# Mutating a minibinder against UPF0225 protein CG747_31340

The target is UPF0225 protein CG747_31340 from Streptomycetaceae.

Target sequence: MSKPRKSSKSPKQRTRQQPPAPVAVSENSPCPCGREASYGECCAPFHQRHAAAPTAERLMRSRYSAFAVGDTAYLLRSWHSTTRPATLELDPVQRWTGLEILATTGGSAFHTEGTVAFRAHYAVRGHAGSQEEHSRFVREDGRWVYVDALPDDGAQVADPT

Starting binder: QDEGVTLEDLRQFIKKQLPKKAKKLEEFLKKTKSKNVRKVLEAFFRKIRVGRGEARAVYRQFLRQVRRARQ

Predicted complex (target, then binder):
Amino acid sequence: MSKPRKSSKSPKQRTRQQPPAPVAVSENSPCPCGREASYGECCAPFHQRHAAAPTAERLMRSRYSAFAVGDTAYLLRSWHSTTRPATLELDPVQRWTGLEILATTGGSAFHTEGTVAFRAHYAVRGHAGSQEEHSRFVREDGRWVYVDALPDDGAQVADPT
Amino acid sequence: QDEGVTLEDLRQFIKKQLPKKAKKLEEFLKKTKSKNVRKVLEAFFRKIRVGRGEARAVYRQFLRQVRRARQ
Repeated sequence: MSKPRKSSKSPKQRTRQQPPAPVAVSENSPCPCGREASYGECCAPFHQRHAAAPTAERLMRSRYSAFAVGDTAYLLRSWHSTTRPATLELDPVQRWTGLEILATTGGSAFHTEGTVAFRAHYAVRGHAGSQEEHSRFVREDGRWVYVDALPDDGAQVADPT
Repeated sequence: QDEGVTLEDLRQFIKKQLPKKAKKLEEFLKKTKSKNVRKVLEAFFRKIRVGRGEARAVYRQFLRQVRRARQ
């Protein structure tokens, strides 16, 4: 039994709740995930439970945005139950600065599994870096969730010292 | 290098945060020769296929939780 998908159930009111934002991203800001849309039109509806990500790629982008905005609740609930940590605390000194989708397999609305290969750009204490990742996604209880990483062929690791 | 953390800190952290992986960590620790907790955690997360972004976040959380417990 899936939840109703009709929007308009309750309007989004982005300024009513004034939590400390770990990154200065508002609904009118460009979405951190790199799609040509504002955060409010792109990933925020997934974070706010107004919609579910329809594909593995959109889920991966939404998790990237959640890291960027500090939405740990979304990260945990979009994490497969067998691989999910009990709690998550993000470190505000790490910033995600860009995302490139390199390839996908499966992961469409008609699949139950998919993968996304991507390059994530970041900065930690002023040191920029990037890494490639190949992530596996499945449907769990009707929703796309992150499972784990597939082995890669020599991704770069930039670890600031 | 280890930033003042120990393998026992790592055991307690994994037992709390990833309880389904705690037994696998013990098996991994029997085979590891490294004393560098960061490298041990990185190698373990690679073995259980945690993504690098997620692993980095979890490692920083580990450090903060150990430091907090020492206050």

All structures and binding outcomes here are computed predictions, not laboratory measurements.

## Step 1: Arg52→Leu

How does Arg52→Leu compare with the starting design, the first incumbent?

Result: It is predicted to perform far worse. In helix 4, the binder's Arg52 hydrogen-bonds to the backbone of target Glu132. Leucine's side chain cannot do so, which may be why the variant has no reliably modelled position on the target.

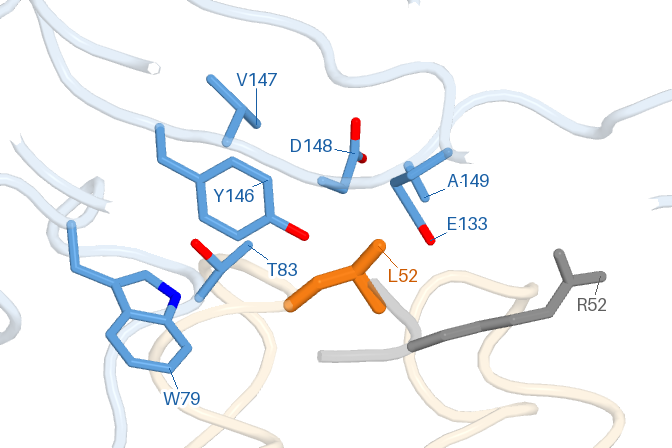
Arg52→Leu overlaid on the earlier pose, with the old side chain gray, the new one orange and target residues, including Glu133 and Tyr146, blue. Only one of the repeated predictions is pictured each time, with dashes for its possible hydrogen bonds; a bond that most other predictions lack is treated as absent in the text.

## Step 2: Gln65→Lys

Is the Gln65→Lys variant at least as good as the incumbent?

Result: Yes, it roughly matches it in predicted binding, and the incumbent stays. A hydrogen bond from helix 4 to target Glu89 becomes a salt bridge. The binder's Arg64 and Arg68 already pair with Glu89, so more positive charge may add little.

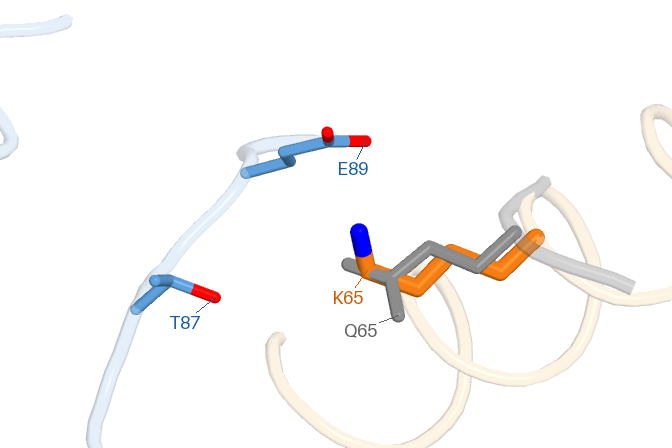
Gln65→Lys beside target Thr87 and Glu89.

## Step 3: Arg56→Tyr

What consequence does Arg56→Tyr have for binding?

Result: Predicted binding becomes much stronger, making this the incumbent. In helix 4, arginine lies against target Tyr122 and hydrogen-bonds to Gln131, whereas tyrosine rests on target Gln94. Binder Arg64 also loses its bond to the target's Leu90 backbone. An aromatic ring may fit this surface better, though the contacts hardly explain so large a gain.

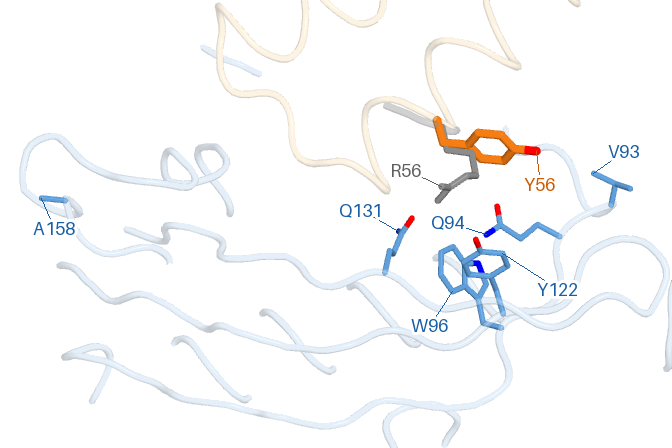
Arg56→Tyr among target Gln94, Tyr122 and Gln131.

## Step 4: Tyr56→Asn

Is the binder worse than the incumbent after Tyr56→Asn?

Result: Yes, it is predicted to bind far worse. Asparagine hydrogen-bonds to target Gln94 instead of packing against it, suggesting that the ring's broad surface matters more than a polar link.

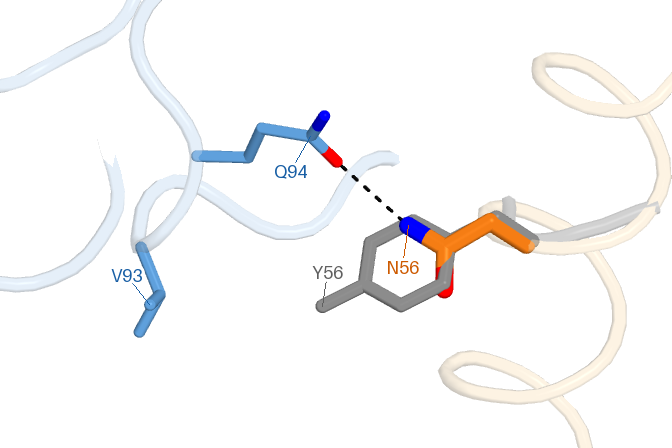
Tyr56→Asn beside target Val93 and Gln94.

## Step 5: Leu18→Val

Does Leu18→Val enhance binding?

Result: No, it greatly reduces predicted binding. Either residue in this binder loop sits against target Pro85, and binder Arg64 even regains its bond to the target's Leu90 backbone. The contacts leave the drop unexplained, although the shorter valine may fit less snugly.

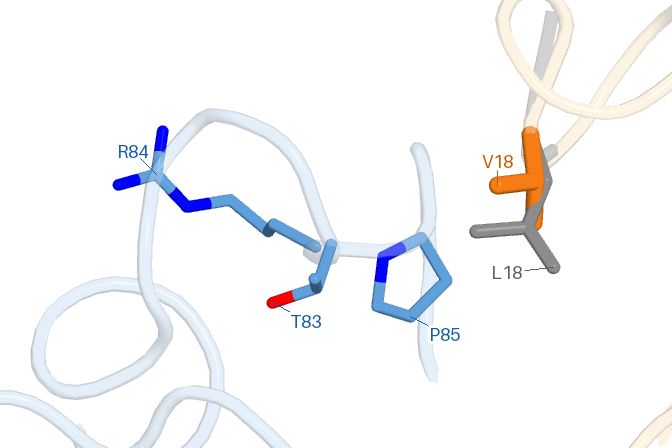
Leu18→Val near target Thr83, Arg84 and Pro85.

## Step 6: Lys20→Ile

How does Lys20→Ile fare against the incumbent?

Result: It is expected to underperform by a wide margin. Lysine, in helix 2, only grazes target Ser81 and Thr82, while isoleucine packs against Thr82. Closer contact does not account for the loss; a branched, nonpolar side chain may disturb this part of the binder.

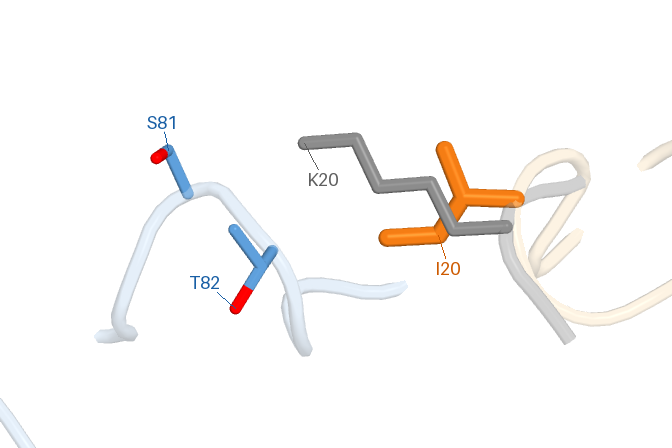
Lys20→Ile beside target Ser81 and Thr82.

## Step 7: Gln17→Glu

Does Gln17→Glu clear the bar set by the incumbent?

Result: No, its predicted binding falls far short. This helix 1 position keeps its hydrogen bonds to target Ala86 and Thr87. The cost plausibly comes from placing a negative charge near their backbone carbonyls.

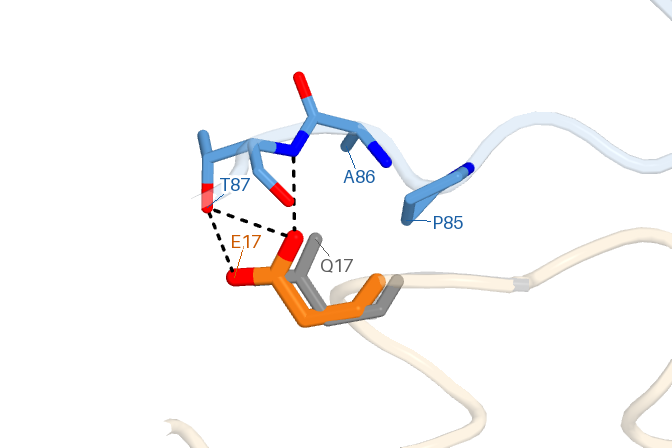
Gln17→Glu alongside target Pro85, Ala86 and Thr87.

## Step 8: Arg52→Val

What does Arg52→Val do to binding?

Result: Predicted binding becomes much weaker. Arginine bonds to the target's Glu132 backbone and lies against Glu133. Valine, short and nonpolar, probably cannot stand in for it, and the variant's placement is uncertain.

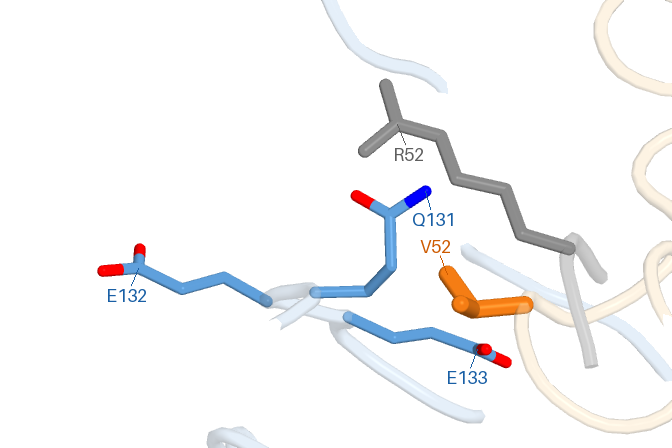
Arg52→Val near target Gln131, Glu132 and Glu133.

## Step 9: Gly53→Met

Does Gly53→Met make a worse binder than the incumbent?

Result: No, it is predicted to bind better and becomes the incumbent. Glycine, in helix 4, offers only a backbone hydrogen bond to target Glu133. Methionine keeps it here and reaches target Tyr64, Phe67, Trp96 and Phe118, apparently filling an aromatic pocket with its flexible, nonpolar chain.

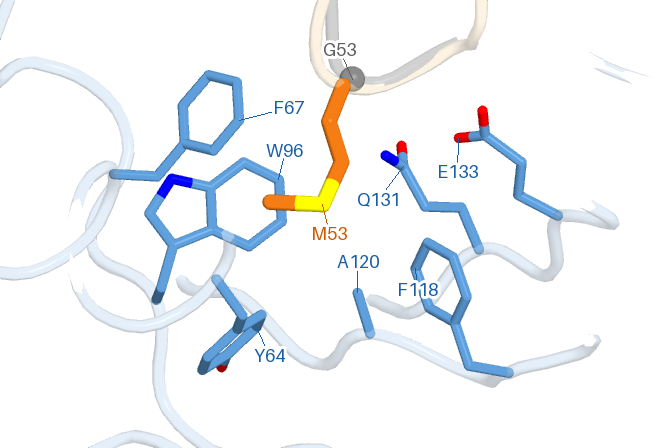
Gly53→Met among target Tyr64, Phe67, Trp96 and Phe118.

## Step 10: Arg52→Lys

Does Arg52→Lys improve binding?

Result: No, it reduces predicted binding. Lysine retains the hydrogen bonds to target Glu132 and Glu133 but lacks the salt bridge that arginine now makes with target Asp152. Binder Arg64 also stops packing against target Asp91. Positive charge alone seems not to replace arginine's longer reach and forked tip.

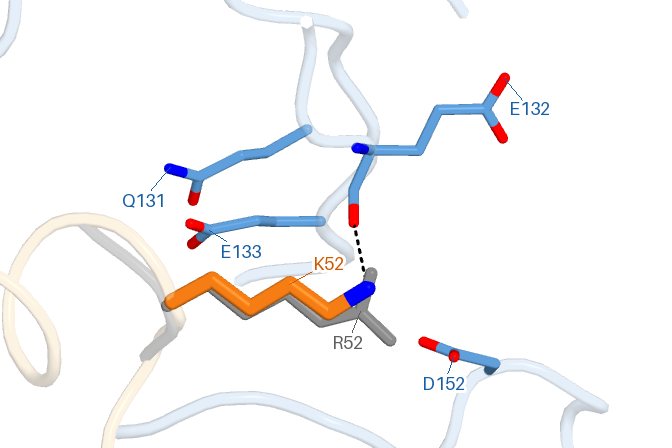
Arg52→Lys with target Glu132, Glu133 and Asp152.

## Step 11: Val58→Leu

How does Val58→Leu measure up to the incumbent?

Result: It is predicted to outperform it and takes its place. Valine, in helix 4, scarcely reaches target Leu88, while leucine settles against target Pro85, probably helped by its extra length. Elsewhere, binder Arg49 gains packing with target Pro151, and binder Gln17 loses packing with target Thr87.

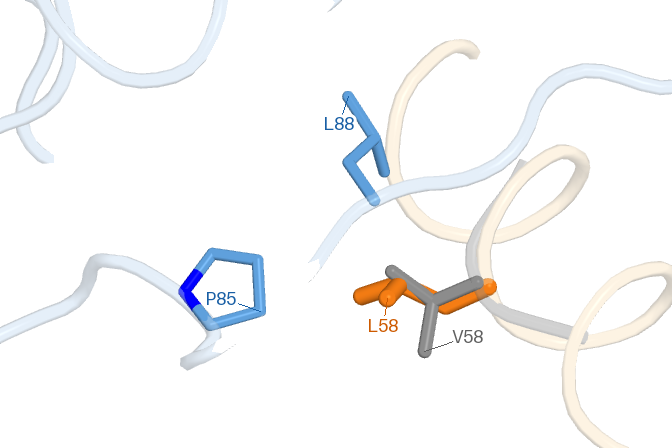
Val58→Leu near target Pro85 and Leu88.

## Step 12: Arg64→Trp

Is the Arg64→Trp variant at least the incumbent's equal?

Result: Yes, it is predicted to be about level, and the incumbent stays. This helix 4 position trades salt bridges with target Glu89 and Asp91 for packing and a hydrogen bond with Asp91. Binder Gln17 packs against target Thr87 again, while binder Gln65 loses its bond to target Glu89. Gains and losses seem to cancel.

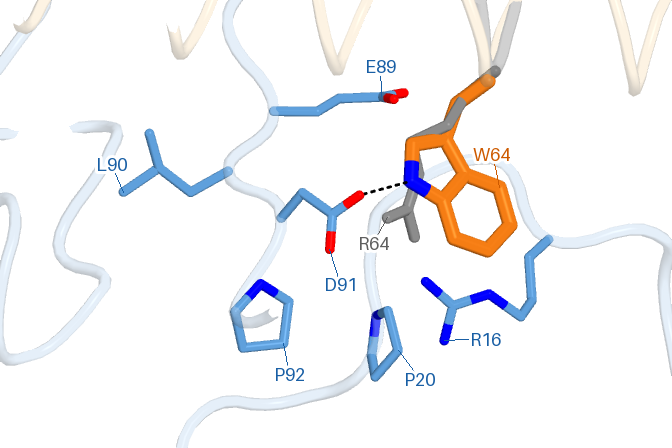
Arg64→Trp beside target Glu89, Leu90 and Asp91.

## Step 13: Val50→Ser

What effect does Val50→Ser have on binding?

Result: Predicted binding becomes much weaker. Valine only brushes target Tyr146 and Ala149, too little to explain why the serine variant has no dependable bound arrangement. It may brace the binder loop in which Arg49 and Gly51 make backbone hydrogen bonds to those residues.

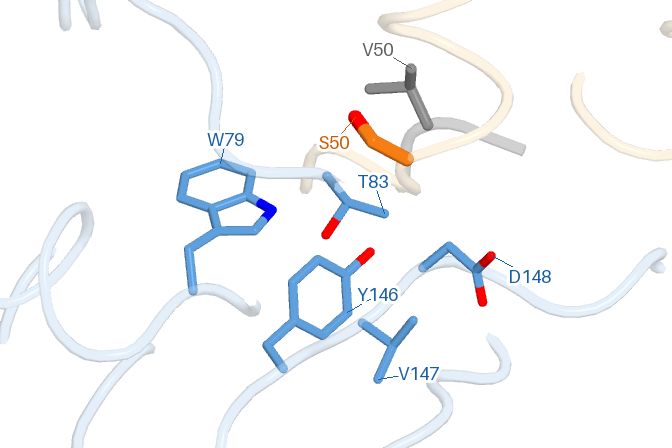
Val50→Ser near target Trp79, Tyr146 and Asp148.

## Step 14: Gln17→Val

Is binding worse after Gln17→Val?

Result: No, predicted binding is about the same, and the incumbent stays. Valine keeps only the backbone pairing with target Ala86, while binder Lys20 gains a bond to the target's Ser81 backbone. Glutamine's side-chain bonds thus look dispensable, which supports charge as glutamate's problem.

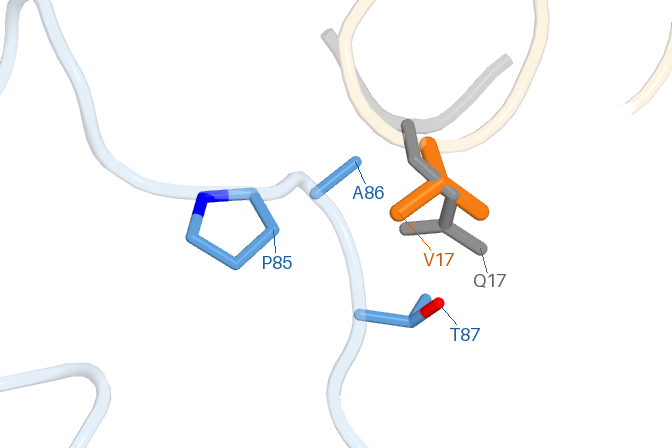
Gln17→Val alongside target Pro85, Ala86 and Thr87.

## Step 15: Glu54→Phe

Does Glu54→Phe strengthen binding?

Result: No, it lowers predicted binding. Phenylalanine, in helix 4, still contacts target Phe67, Trp79 and Tyr146, adds Leu75 and removes a like charge near Glu133. However, mere packing replaces the salt bridge with target Arg63, which probably outweighs these gains. Binder Arg52 also loses packing with target Gln131, and binder Gln65 its bond to target Glu89.

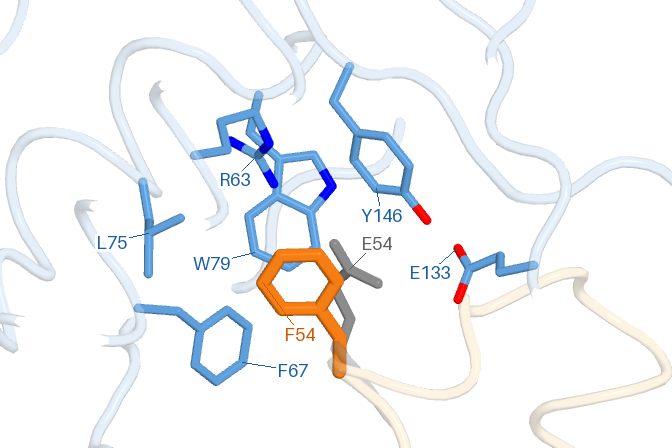
Glu54→Phe among target Arg63, Phe67, Leu75, Trp79 and Tyr146.

## Step 16: Arg52→Val

How does Arg52→Val perform when made in the present incumbent?

Result: It is predicted to do far worse here too. Arginine now lies against target Gln131, Glu133 and Val157, bonds to the Glu132 backbone and pairs with Asp152. Valine again leaves the binder without a convincing placement, so its Met53 and Leu58 apparently cannot compensate.

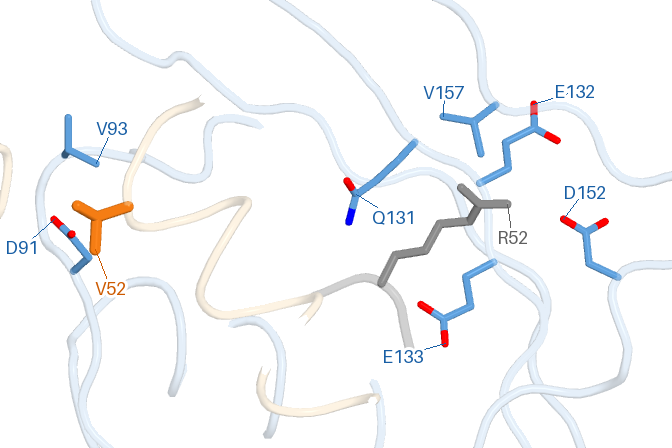
Arg52→Val overlaid on the earlier pose, near target Gln131, Glu132, Glu133, Asp152 and Val157.

## The design with Gly53→Met + Arg56→Tyr + Val58→Leu

The best design overall carries these three mutations. Its interface is confidently modelled, and its predicted binding is far better than that of the start.

Final sequence: QDEGVTLEDLRQFIKKQLPKKAKKLEEFLKKTKSKNVRKVLEAFFRKIRVGRMEAYALYRQFLRQVRRARQ

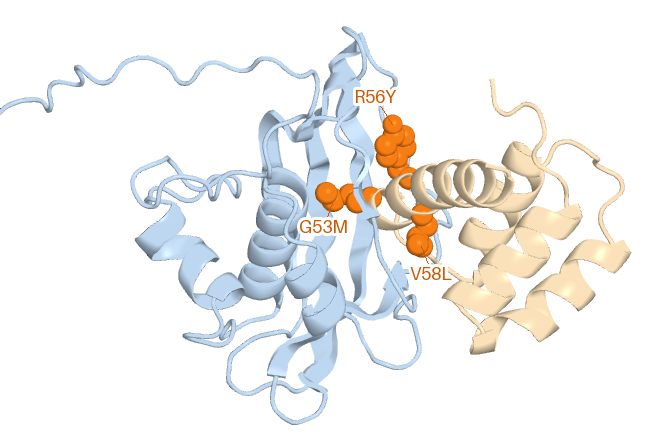
The final complex, with the target pale blue, the binder pale orange and side chains that differ from the start as orange spheres.

## What this target wants

The predictions favor a binder anchored through helix 4. Arg52 reaches the target's Glu132 backbone and Asp152, Met53 fills the aromatic pocket, and Glu54 pairs with target Arg63. They also favor tyrosine at binder position 56 against target Gln94, and leucines at 18 and 58 against target Pro85. Binder Val50 and Lys20 are worth keeping despite their light contact.

There is more freedom facing target Glu89 and Asp91, where the binder tolerates tryptophan at 64 or lysine at 65. Binder position 17 accepts neutral glutamine or valine.

In the binder, the predictions argue against glutamate at 17, smaller side chains at 18 or 56, isoleucine at 20, serine at 50, phenylalanine at 54, and replacing Arg52, especially with a nonpolar residue.